The target was a gamma-glutamylcyclotransferase family protein from Chlorobiales. The site lay across helical residues around L24 and L76, strand residues including L110 and Y111, and loops bearing F46, D78 and R122.

Target sequence: MMEKKSHLVFVYGTLMHGYHNHVLLEDAVFLGEAETVEKYRLTYTFFPMLTEPPEVHVKGELYQVDDEALANLDILEDIPHLYQRKKIPIQINQEKHLAWVYVYTTGEGLYEIPTGNYRDVRPRNFS

Starting nanobody sequence: QVQLQESGGGLVQAGGSLRLSCAASGSIRSIYQAGWYRQAPGKQRELVAAIREGVPGQYANSVKGRFTISRDNAANTVYLQMNSLKPEDTAVYYCNVVIRYGRFYRRHYWGQGTQVTVSS

This is the structural model for those sequences.
């Protein structure tokens, strides 16, 4: 049994429970539904993109992951070409946690998510 | 390695049409997603059209009804049909291709761009 470092990761899109990339988190510890303490812009085309400027609290899920899972998430998000990983404050039940969040660096999606919750638009191809 | 070559740009009068091509070569398993971006002088690069496996093409409002993205998987080529061109469509157009490696791993590739100039 190996000792592993753990990391907090906030996900707000296709990595959430019920979406196709969630399998990368199937061994992670789900800590709960959460939202960003600060406001961000949330848009989408085929997946959601968290960017500036501040508009909404982004809703999502908080997970505890090991080093291997974090490395696999970085590969999925094509770091640093597509996303950057940044630690930001995330809130569960009024408790704040610093967590890794993938921030989109090369533009924005075609459509806004004014609620801050990707579940409200789901995959574009189902709406 | 994957290399992208855009072609089909040029000078065209307003109201005219152009068809851009983006041919992908190298070690390609499959094109999972593709998009066309454009950048006019002094402006930020913007997404114009995108297509993903199993999903209809998605378009910026400024080009809906005039532009059509499509792909030929056998040729590993992505197209942008541009009709009813306006001077405002003048820009360098860039192809972006996402190649999927395995079930979950993806890589983005960019072309060098092709100039489209629409004159009045």
């Amino acid at each position: 049994m190996m000792e592993k470092k753990s990391h907090l990761v906030f996900v707000y899109g296709t990595l959430m429970h019920g979406y196709h990339n969630h399998v990368l988190l199937e061994d992670a510890v789900f800590l709960g539904e959460a939202e960003t303490v600060e406001k961000y812009r949330l848009t989408y085309t085929f997946f959601p993109m968290l960017t500036e400027p501040p508009e909404v609290h982004v809703k999502g899920e908080l997970y505890q992951v090991d080093d291997e899972a974090l490395a696999n998430l970085d590969i999925l998000e094509d770091i640093p070409h597509l996303y950057q990983r940044k630690k930001i404050p995330i809130q569960i039940n009024q408790e704040k946690h610093l967590a890794w969040v993938y921030v989109y660096t090369t533009g924005e999606g075609l459509y806004e998510i004014p609620t801050g919750n990707y579940r409200d638009v789901r995959p574009r191809n189902f709406s | 390695q994957v290399q992208l070559q855009e072609s089909g740009g040029g000078l065209v009068q307003a109201g005219g049409s152009l068809r851009l091509s983006c041919a992908a070569s190298g070690s390609i398993r499959s094109i999972y997603q593709a998009g066309w971006y454009r950048q006019a002088p002094g402006k930020q690069r913007e997404l114009v059209a995108a297509i993903r496996e199993g999903v209809p093409g998605q378009y910026a409002n400024s080009v809906k009804g005039r532009f059509t993205i499509s792909r030929d998987n056998a040729a590993n080529t992505v197209y942008l049909q541009m009709n009813s061109l306006k001077p405002e469509d003048t820009a360098v157009y860039y192809c972006n291709v996402v190649i999927r490696y395995g079930r979950f791993y993806r890589r983005h590739y960019w072309g060098q761009g092709t100039q489209v100039t629409v004159s009045s």

Residues were numbered sequentially along each chain, without an antibody numbering scheme. All structures and outcomes were computed, not measured, with each change judged by how a structure prediction model scored the interface. Every round altered the parent sequence, the best design up to that point.

## Round 1

G57A added a methyl group to a CDR2 glycine that had no consistent contact with the target. The variant was a poorer predicted binder and was dropped. The model could not place it reliably, so contacts offered no explanation. Glycine may have permitted a loop conformation that alanine disfavored.

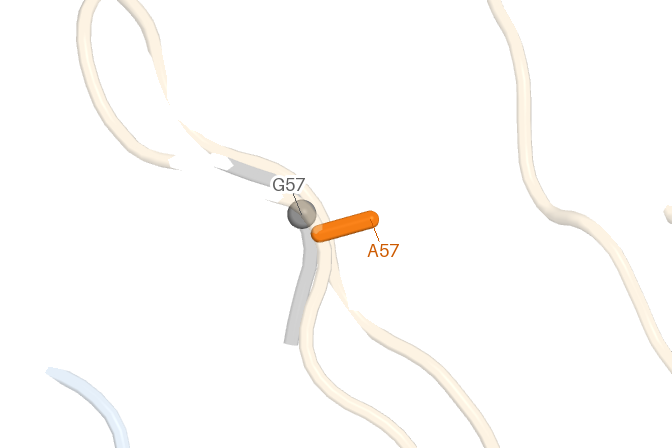
Close-up of G57A, with no target residue near enough to draw; close-ups show old side chains in gray, new ones in orange and target residues in blue. These views use one predicted model apiece and draw its polar contacts as dashes; a bond that most other predictions lack is treated as absent in the text.

## Round 2

I51W+Q58V altered two CDR2 residues. I51 only grazed target F46, whereas Q58 rested against target T45 and F46 and hydrogen-bonded to Y111. The pair was predicted to impair binding and was not kept. No dependable complex emerged. Valine could not have made the glutamine's side-chain hydrogen bond, but the bulky tryptophan might also have contributed.

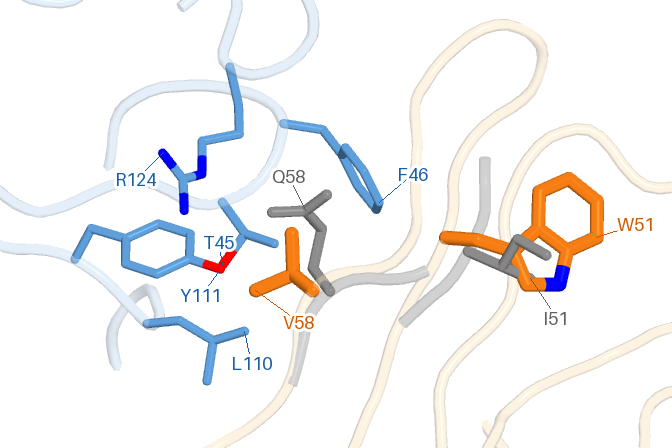
Q58V+I51W overlaid on the parent's pose, with target T45, F46, L110, Y111 and R124.

## Round 3

Y32N+Y59R replaced a CDR1 tyrosine with no regular target contact and a CDR2 tyrosine at the edge of target L110 and Y111. This variant was inferior by the score and was discarded. Its placement was uncertain, and neither change could be singled out. Either tyrosine might have supported the nanobody's own structure.

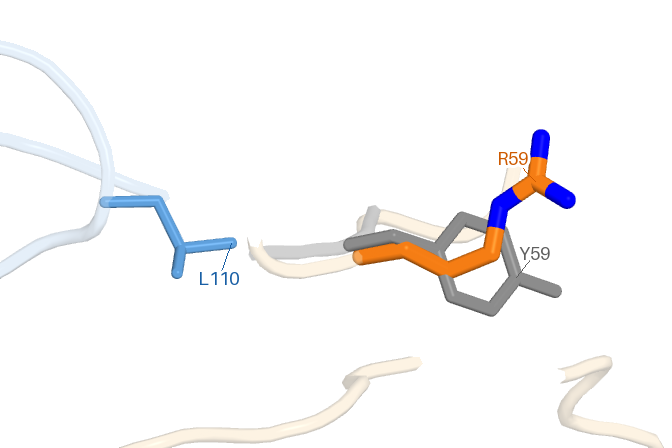
Y59R superimposed on the parent's pose, with target L110.

## Round 4

I51Y put an aromatic ring in place of the isoleucine that brushed target F46. Predicted binding was essentially unchanged, and the parent sequence stayed. Tyrosine made the same marginal contact, suggesting that position 51 had room for a larger residue but little to gain from one.

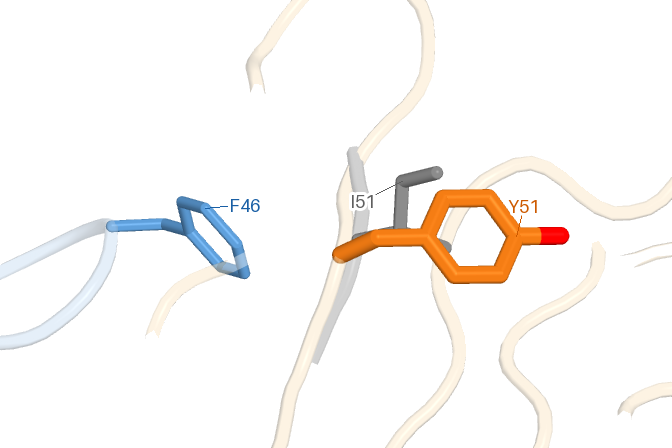
I51Y with target F46.

## Round 5

R106Y changed a CDR3 arginine that made only glancing contacts with target H20, N21, I75 and D78. The variant was predicted to bind more tightly and became the parent sequence. Y106 lay against target L76. Exchanging a loosely engaged charge for a ring in contact with leucine plausibly helped in this background.

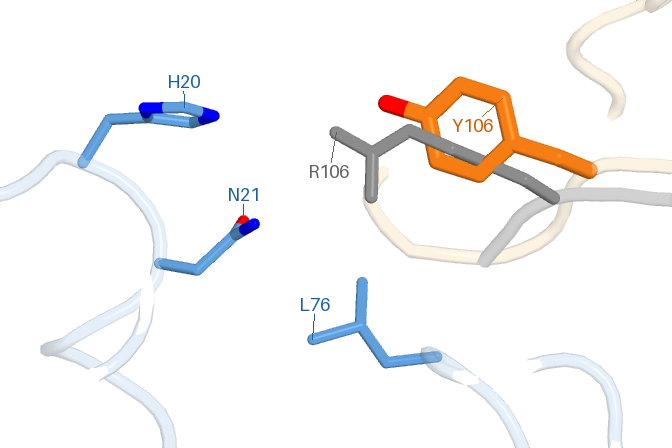
R106Y with target H20, N21 and L76.

## Round 6

R52F+F104Y+Y106E+H108R changed four interface residues. In CDR2, R52 contacted target F46; in CDR3, F104 met target V23 and L24, Y106 met L76, and H108 met L82. The combination was expected to reduce affinity sharply and was rejected. The model found no convincing arrangement. Glutamate near target E77 and D78 could have been repelled, although simultaneous changes left the cause open.

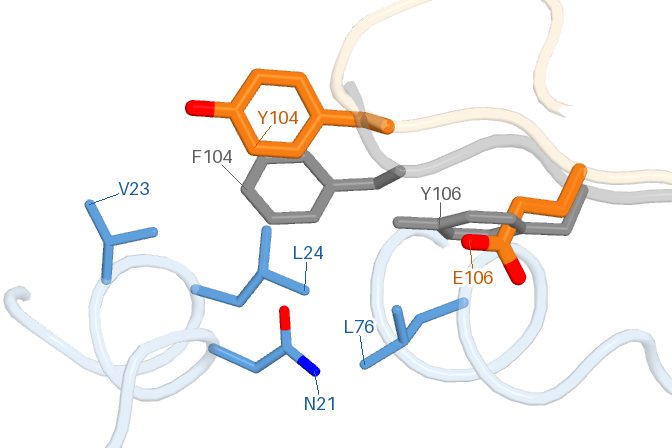
F104Y+Y106E overlaid on the parent's pose, with target N21, V23, L24 and L76.

## Round 7

Q33W+F104Y enlarged a CDR1 residue lying against target F46 and added a hydroxyl to the ring covering target V23 and L24. A much poorer predicted binder resulted, and the parent sequence was retained. The binding mode was unresolved. Tryptophan may have crowded F46, or the hydroxyl may have been awkward in this pose; the two effects were not separated.

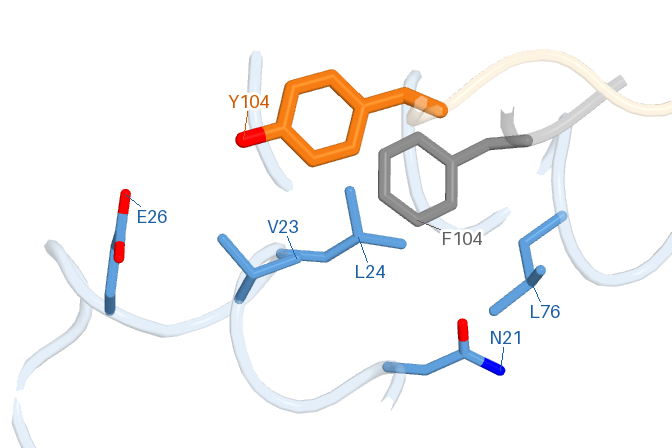
F104Y with target N21, V23, L24, E26 and L76.

## Round 8

Q58P replaced the CDR2 glutamine that contacted target T45 and F46 and hydrogen-bonded to Y111. This single change was predicted to impair binding severely and was abandoned. No trustworthy docking remained. Proline lacks the side-chain amide and restricts the backbone, and either property could have accounted for the loss.

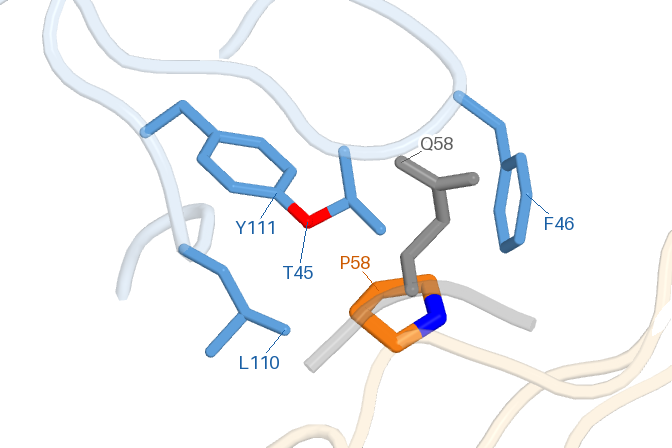
Q58P with target T45, F46, L110 and Y111.

## Round 9

V55E+V98F changed a CDR2 valine touching target F46 and a CDR3 valine without a sustained contact. The pair was superior by the score and was carried forward. E55 kept the F46 contact and formed a salt bridge with target R122, while F98 reached target L82. Elsewhere, binder R52 gained a hydrogen bond to the F46 backbone, F104 met target N21, and H108 hydrogen-bonded to target D78. Charge pairing and added nonpolar contact were both plausible contributors.

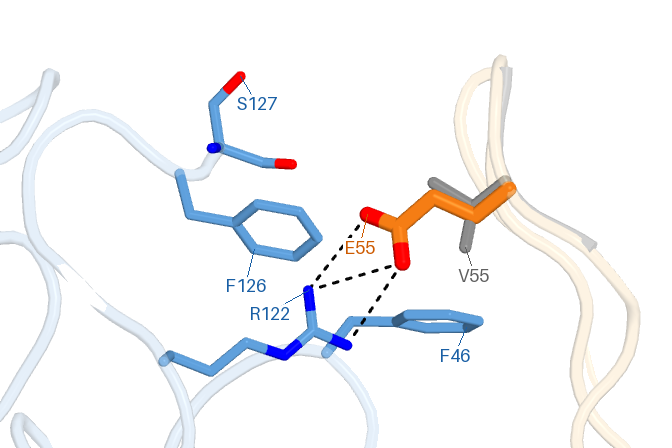
V55E with target F46, R122, F126 and S127.

## Round 10

Q33H+R52Q+Y105S+Y106R involved all three CDRs. Q33 and R52 contacted target F46, with R52 also bonding to its backbone. Y105 lay against target I75, and Y106 no longer held a consistent contact. The set was expected to enhance affinity and became the parent sequence.

H33 and Q52 stayed against F46, without the backbone bond, and S105 only skimmed I75. The restored R106 now formed a salt bridge with target E77 and a hydrogen bond to the L76 backbone. Binder A50 lost contact with F46, and F104 with N21. Arginine had engaged poorly in the starting design, so its value probably depended on its surroundings; no change was individually credited.

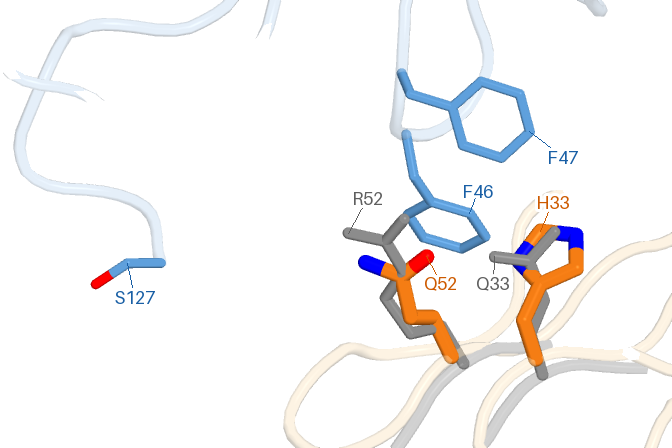
R52Q+Q33H with target F46, F47 and S127.

## Round 11

Q58Y+S105V+R107K+H108V altered one CDR2 and three CDR3 residues. Q58 contacted target T45, F46 and Y111, hydrogen-bonding to the last. S105 and R107 lightly touched target I75 and D78, respectively. H108 bonded to D78 through both backbone and side chain and lay against target H81 and L82. The variant was predicted to bind far more weakly and was set aside. It could not be positioned with confidence. Losing Q58 was a plausible cause, given the earlier rounds, but was not isolated here.

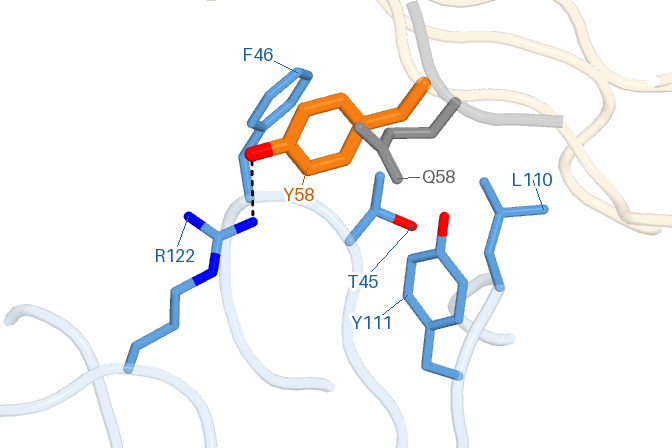
Q58Y with target T45, F46, L110, Y111 and R122.

## Round 12

F98W enlarged the CDR3 ring that sat against target F47 and L82. The score showed no appreciable difference, so F98 remained. Tryptophan contacted the same residues, suggesting that phenylalanine already covered the useful part of this nonpolar patch.

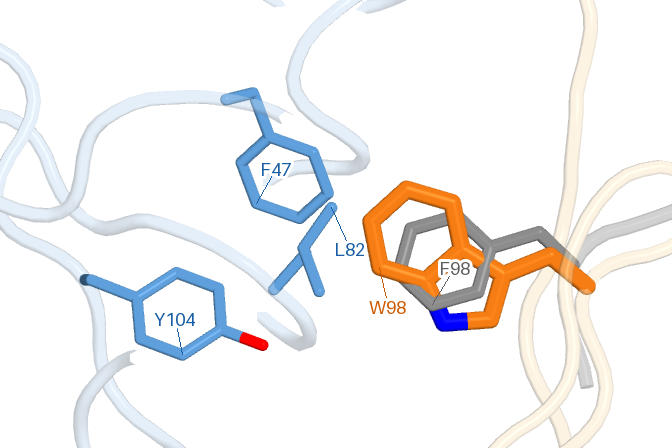
F98W with target F47, L82 and Y104.

## Round 13

Q58I substituted a branched hydrocarbon for the glutamine that contacted target T45, F46 and Y111 and hydrogen-bonded to Y111. The variant was markedly inferior by the score and was not adopted. I58 kept those packing contacts and added target L110, but the hydrogen bond disappeared, and binder F104 lost contact with target V23. Extra nonpolar contact apparently could not replace the glutamine's polar interaction.

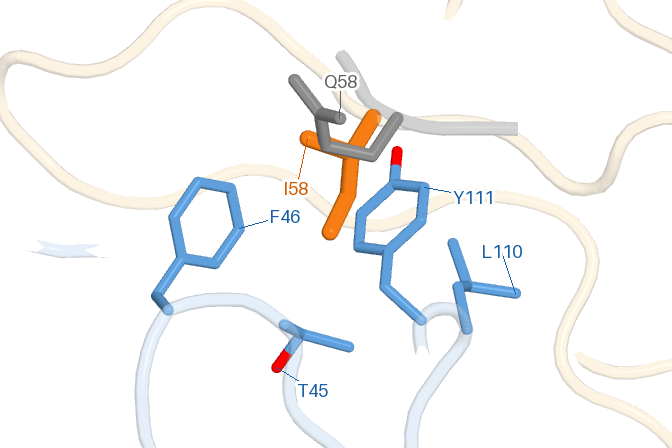
Q58I with target T45, F46, L110 and Y111.

## Round 14

Y59R, this time alone, replaced the CDR2 tyrosine bordering target L110 and Y111. It was predicted to bind about as well as the parent sequence, which was kept. Arginine remained equally peripheral. This pointed toward Y32N as the liability in round 3, although the background had since changed.

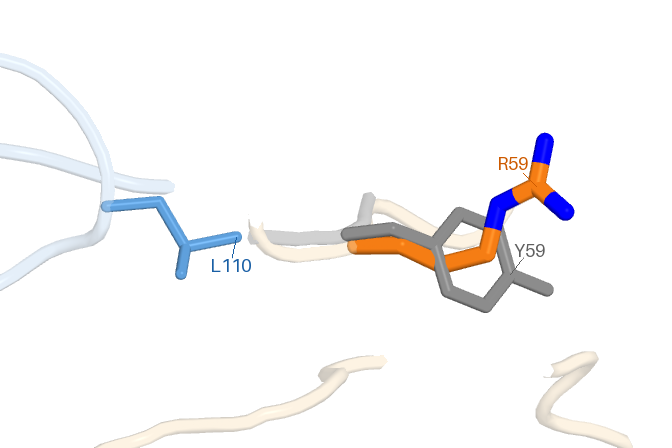
Y59R with target L110.

## Round 15

F104Y+R106G changed the CDR3 ring contacting target V23 and L24 and the arginine bonded to target E77 and the L76 backbone. Expected affinity stayed about level, and neither change was retained.

The nanobody shifted on the target. Its Y104 kept only V23, and G106 just brushed I75. Binder H33 gained contact with target F47, framework L47 met target T45, and framework Y37 hydrogen-bonded to the target's own Y104. Binder Q58 lost T45, F98 lost L82, and H108 lost a hydrogen bond to D78. The new contacts may have offset the losses, showing that neither F104 nor R106 was indispensable in the model.

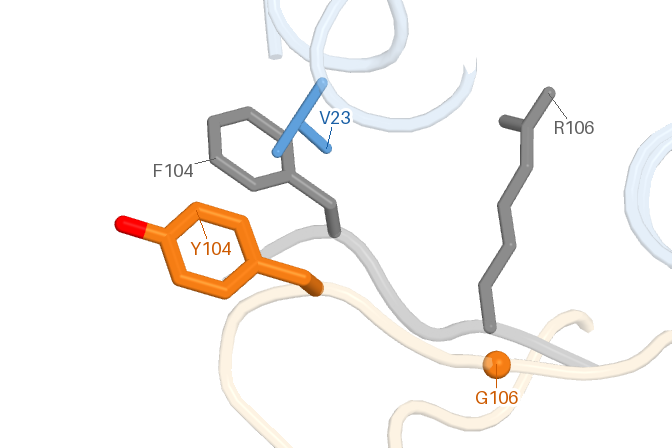
F104Y+R106G with target V23, the parent binder overlaid on the new pose.

## Round 16

H33E+F98M+Y101V+H108R changed one CDR1 and three CDR3 residues. H33 contacted target F46, F98 contacted F47 and L82, and Y101 had no persistent partner. H108 bonded to target D78 and lay against H81 and L82. The changes were expected to reduce affinity greatly and were discarded. E33 still met F46 and V101 remained unengaged, but M98 only grazed its partners and R108 kept L82 alone. Weaker nonpolar contact and the lost D78 bonds may both have mattered.

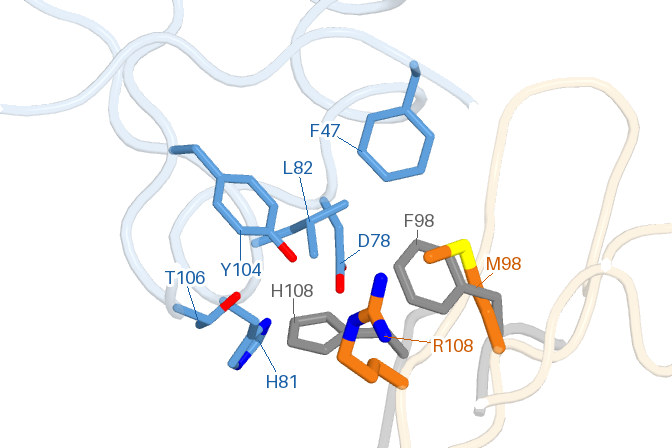
H108R+F98M with target F47, D78, H81, L82, Y104 and T106.

## Round 17

H108S shortened the CDR3 residue that hydrogen-bonded to target D78 and touched H81 and L82. The change was predicted to improve binding and entered the parent sequence. S108 retained only the backbone hydrogen bond to D78. However, binder R107 gained a salt bridge with D78, and F104 reached target L76. The smaller side chain may have let the loop settle so that its neighbors engaged more fully.

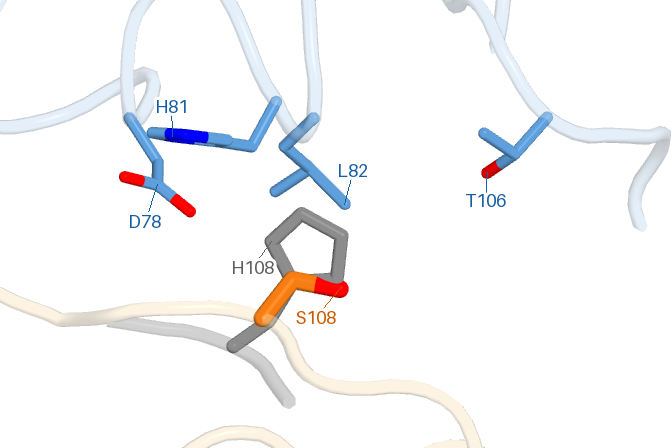
H108S with target D78, H81, L82 and T106.

## Round 18

R107N replaced the CDR3 arginine that formed a salt bridge with target D78 and lay against H81. The variant was predicted to bind more weakly, so arginine stayed. N107 hydrogen-bonded to D78 but lacked the H81 contact, and binder F104 lost target L76. A short, neutral amide was apparently an inadequate substitute for a long, positive side chain here.

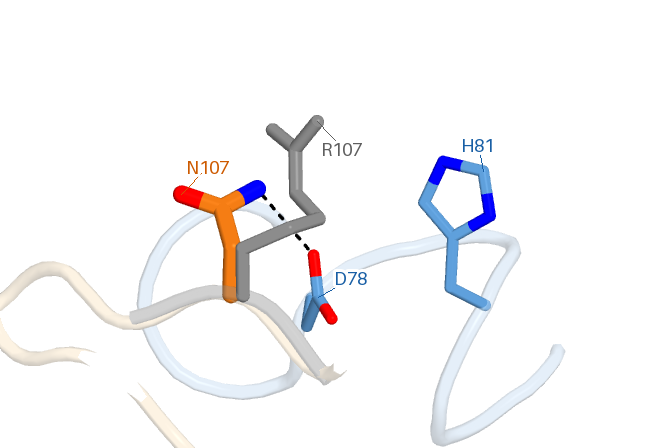
R107N with target D78 and H81.

## Final design and target preferences

The best design came from round 17 and differed from the start by Q33H+R52Q+V55E+V98F+Y105S+H108S. It was a far better predicted binder than the starting nanobody, although its modelled interface was only moderately confident.

Final nanobody sequence: QVQLQESGGGLVQAGGSLRLSCAASGSIRSIYHAGWYRQAPGKQRELVAAIQEGEPGQYANSVKGRFTISRDNAANTVYLQMNSLKPEDTAVYYCNVFIRYGRFSRRSYWGQGTQVTVSS

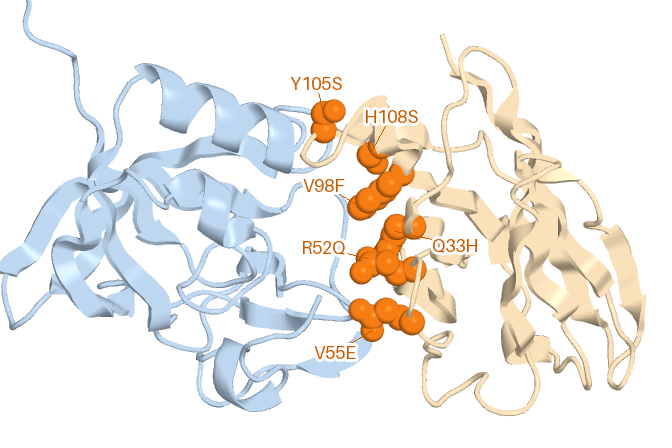
The final complex, with the target in pale blue, the binder in pale orange and side chains differing from the start as orange spheres.

The predictions favored a binder that surrounded target F46, here with H33, Q52, E55 and Q58. Glutamine at 58, hydrogen-bonded to target Y111, was the clearest preference, since every variant replacing it scored worse. An acidic residue at 55 suited target R122 and also reached F126, though its benefit was not isolated. Framework L47 and W110 added contacts with target L110 and T106, respectively.

In CDR3, the predictions favored an aromatic ring at 98 against target F47 and L82, and retained phenylalanine at 104 over target V23, L24 and L76. Arginine at 107 paired with target D78, helped by a small serine at 108 that preserved the backbone hydrogen bond. Arginine at 106 complemented target E77, but its value depended on context.

The substitutions tested alone at 51 and 59 made little difference. The predictions argued against replacing G57, trading Q58 for a nonpolar residue, or removing the positive charge at 107.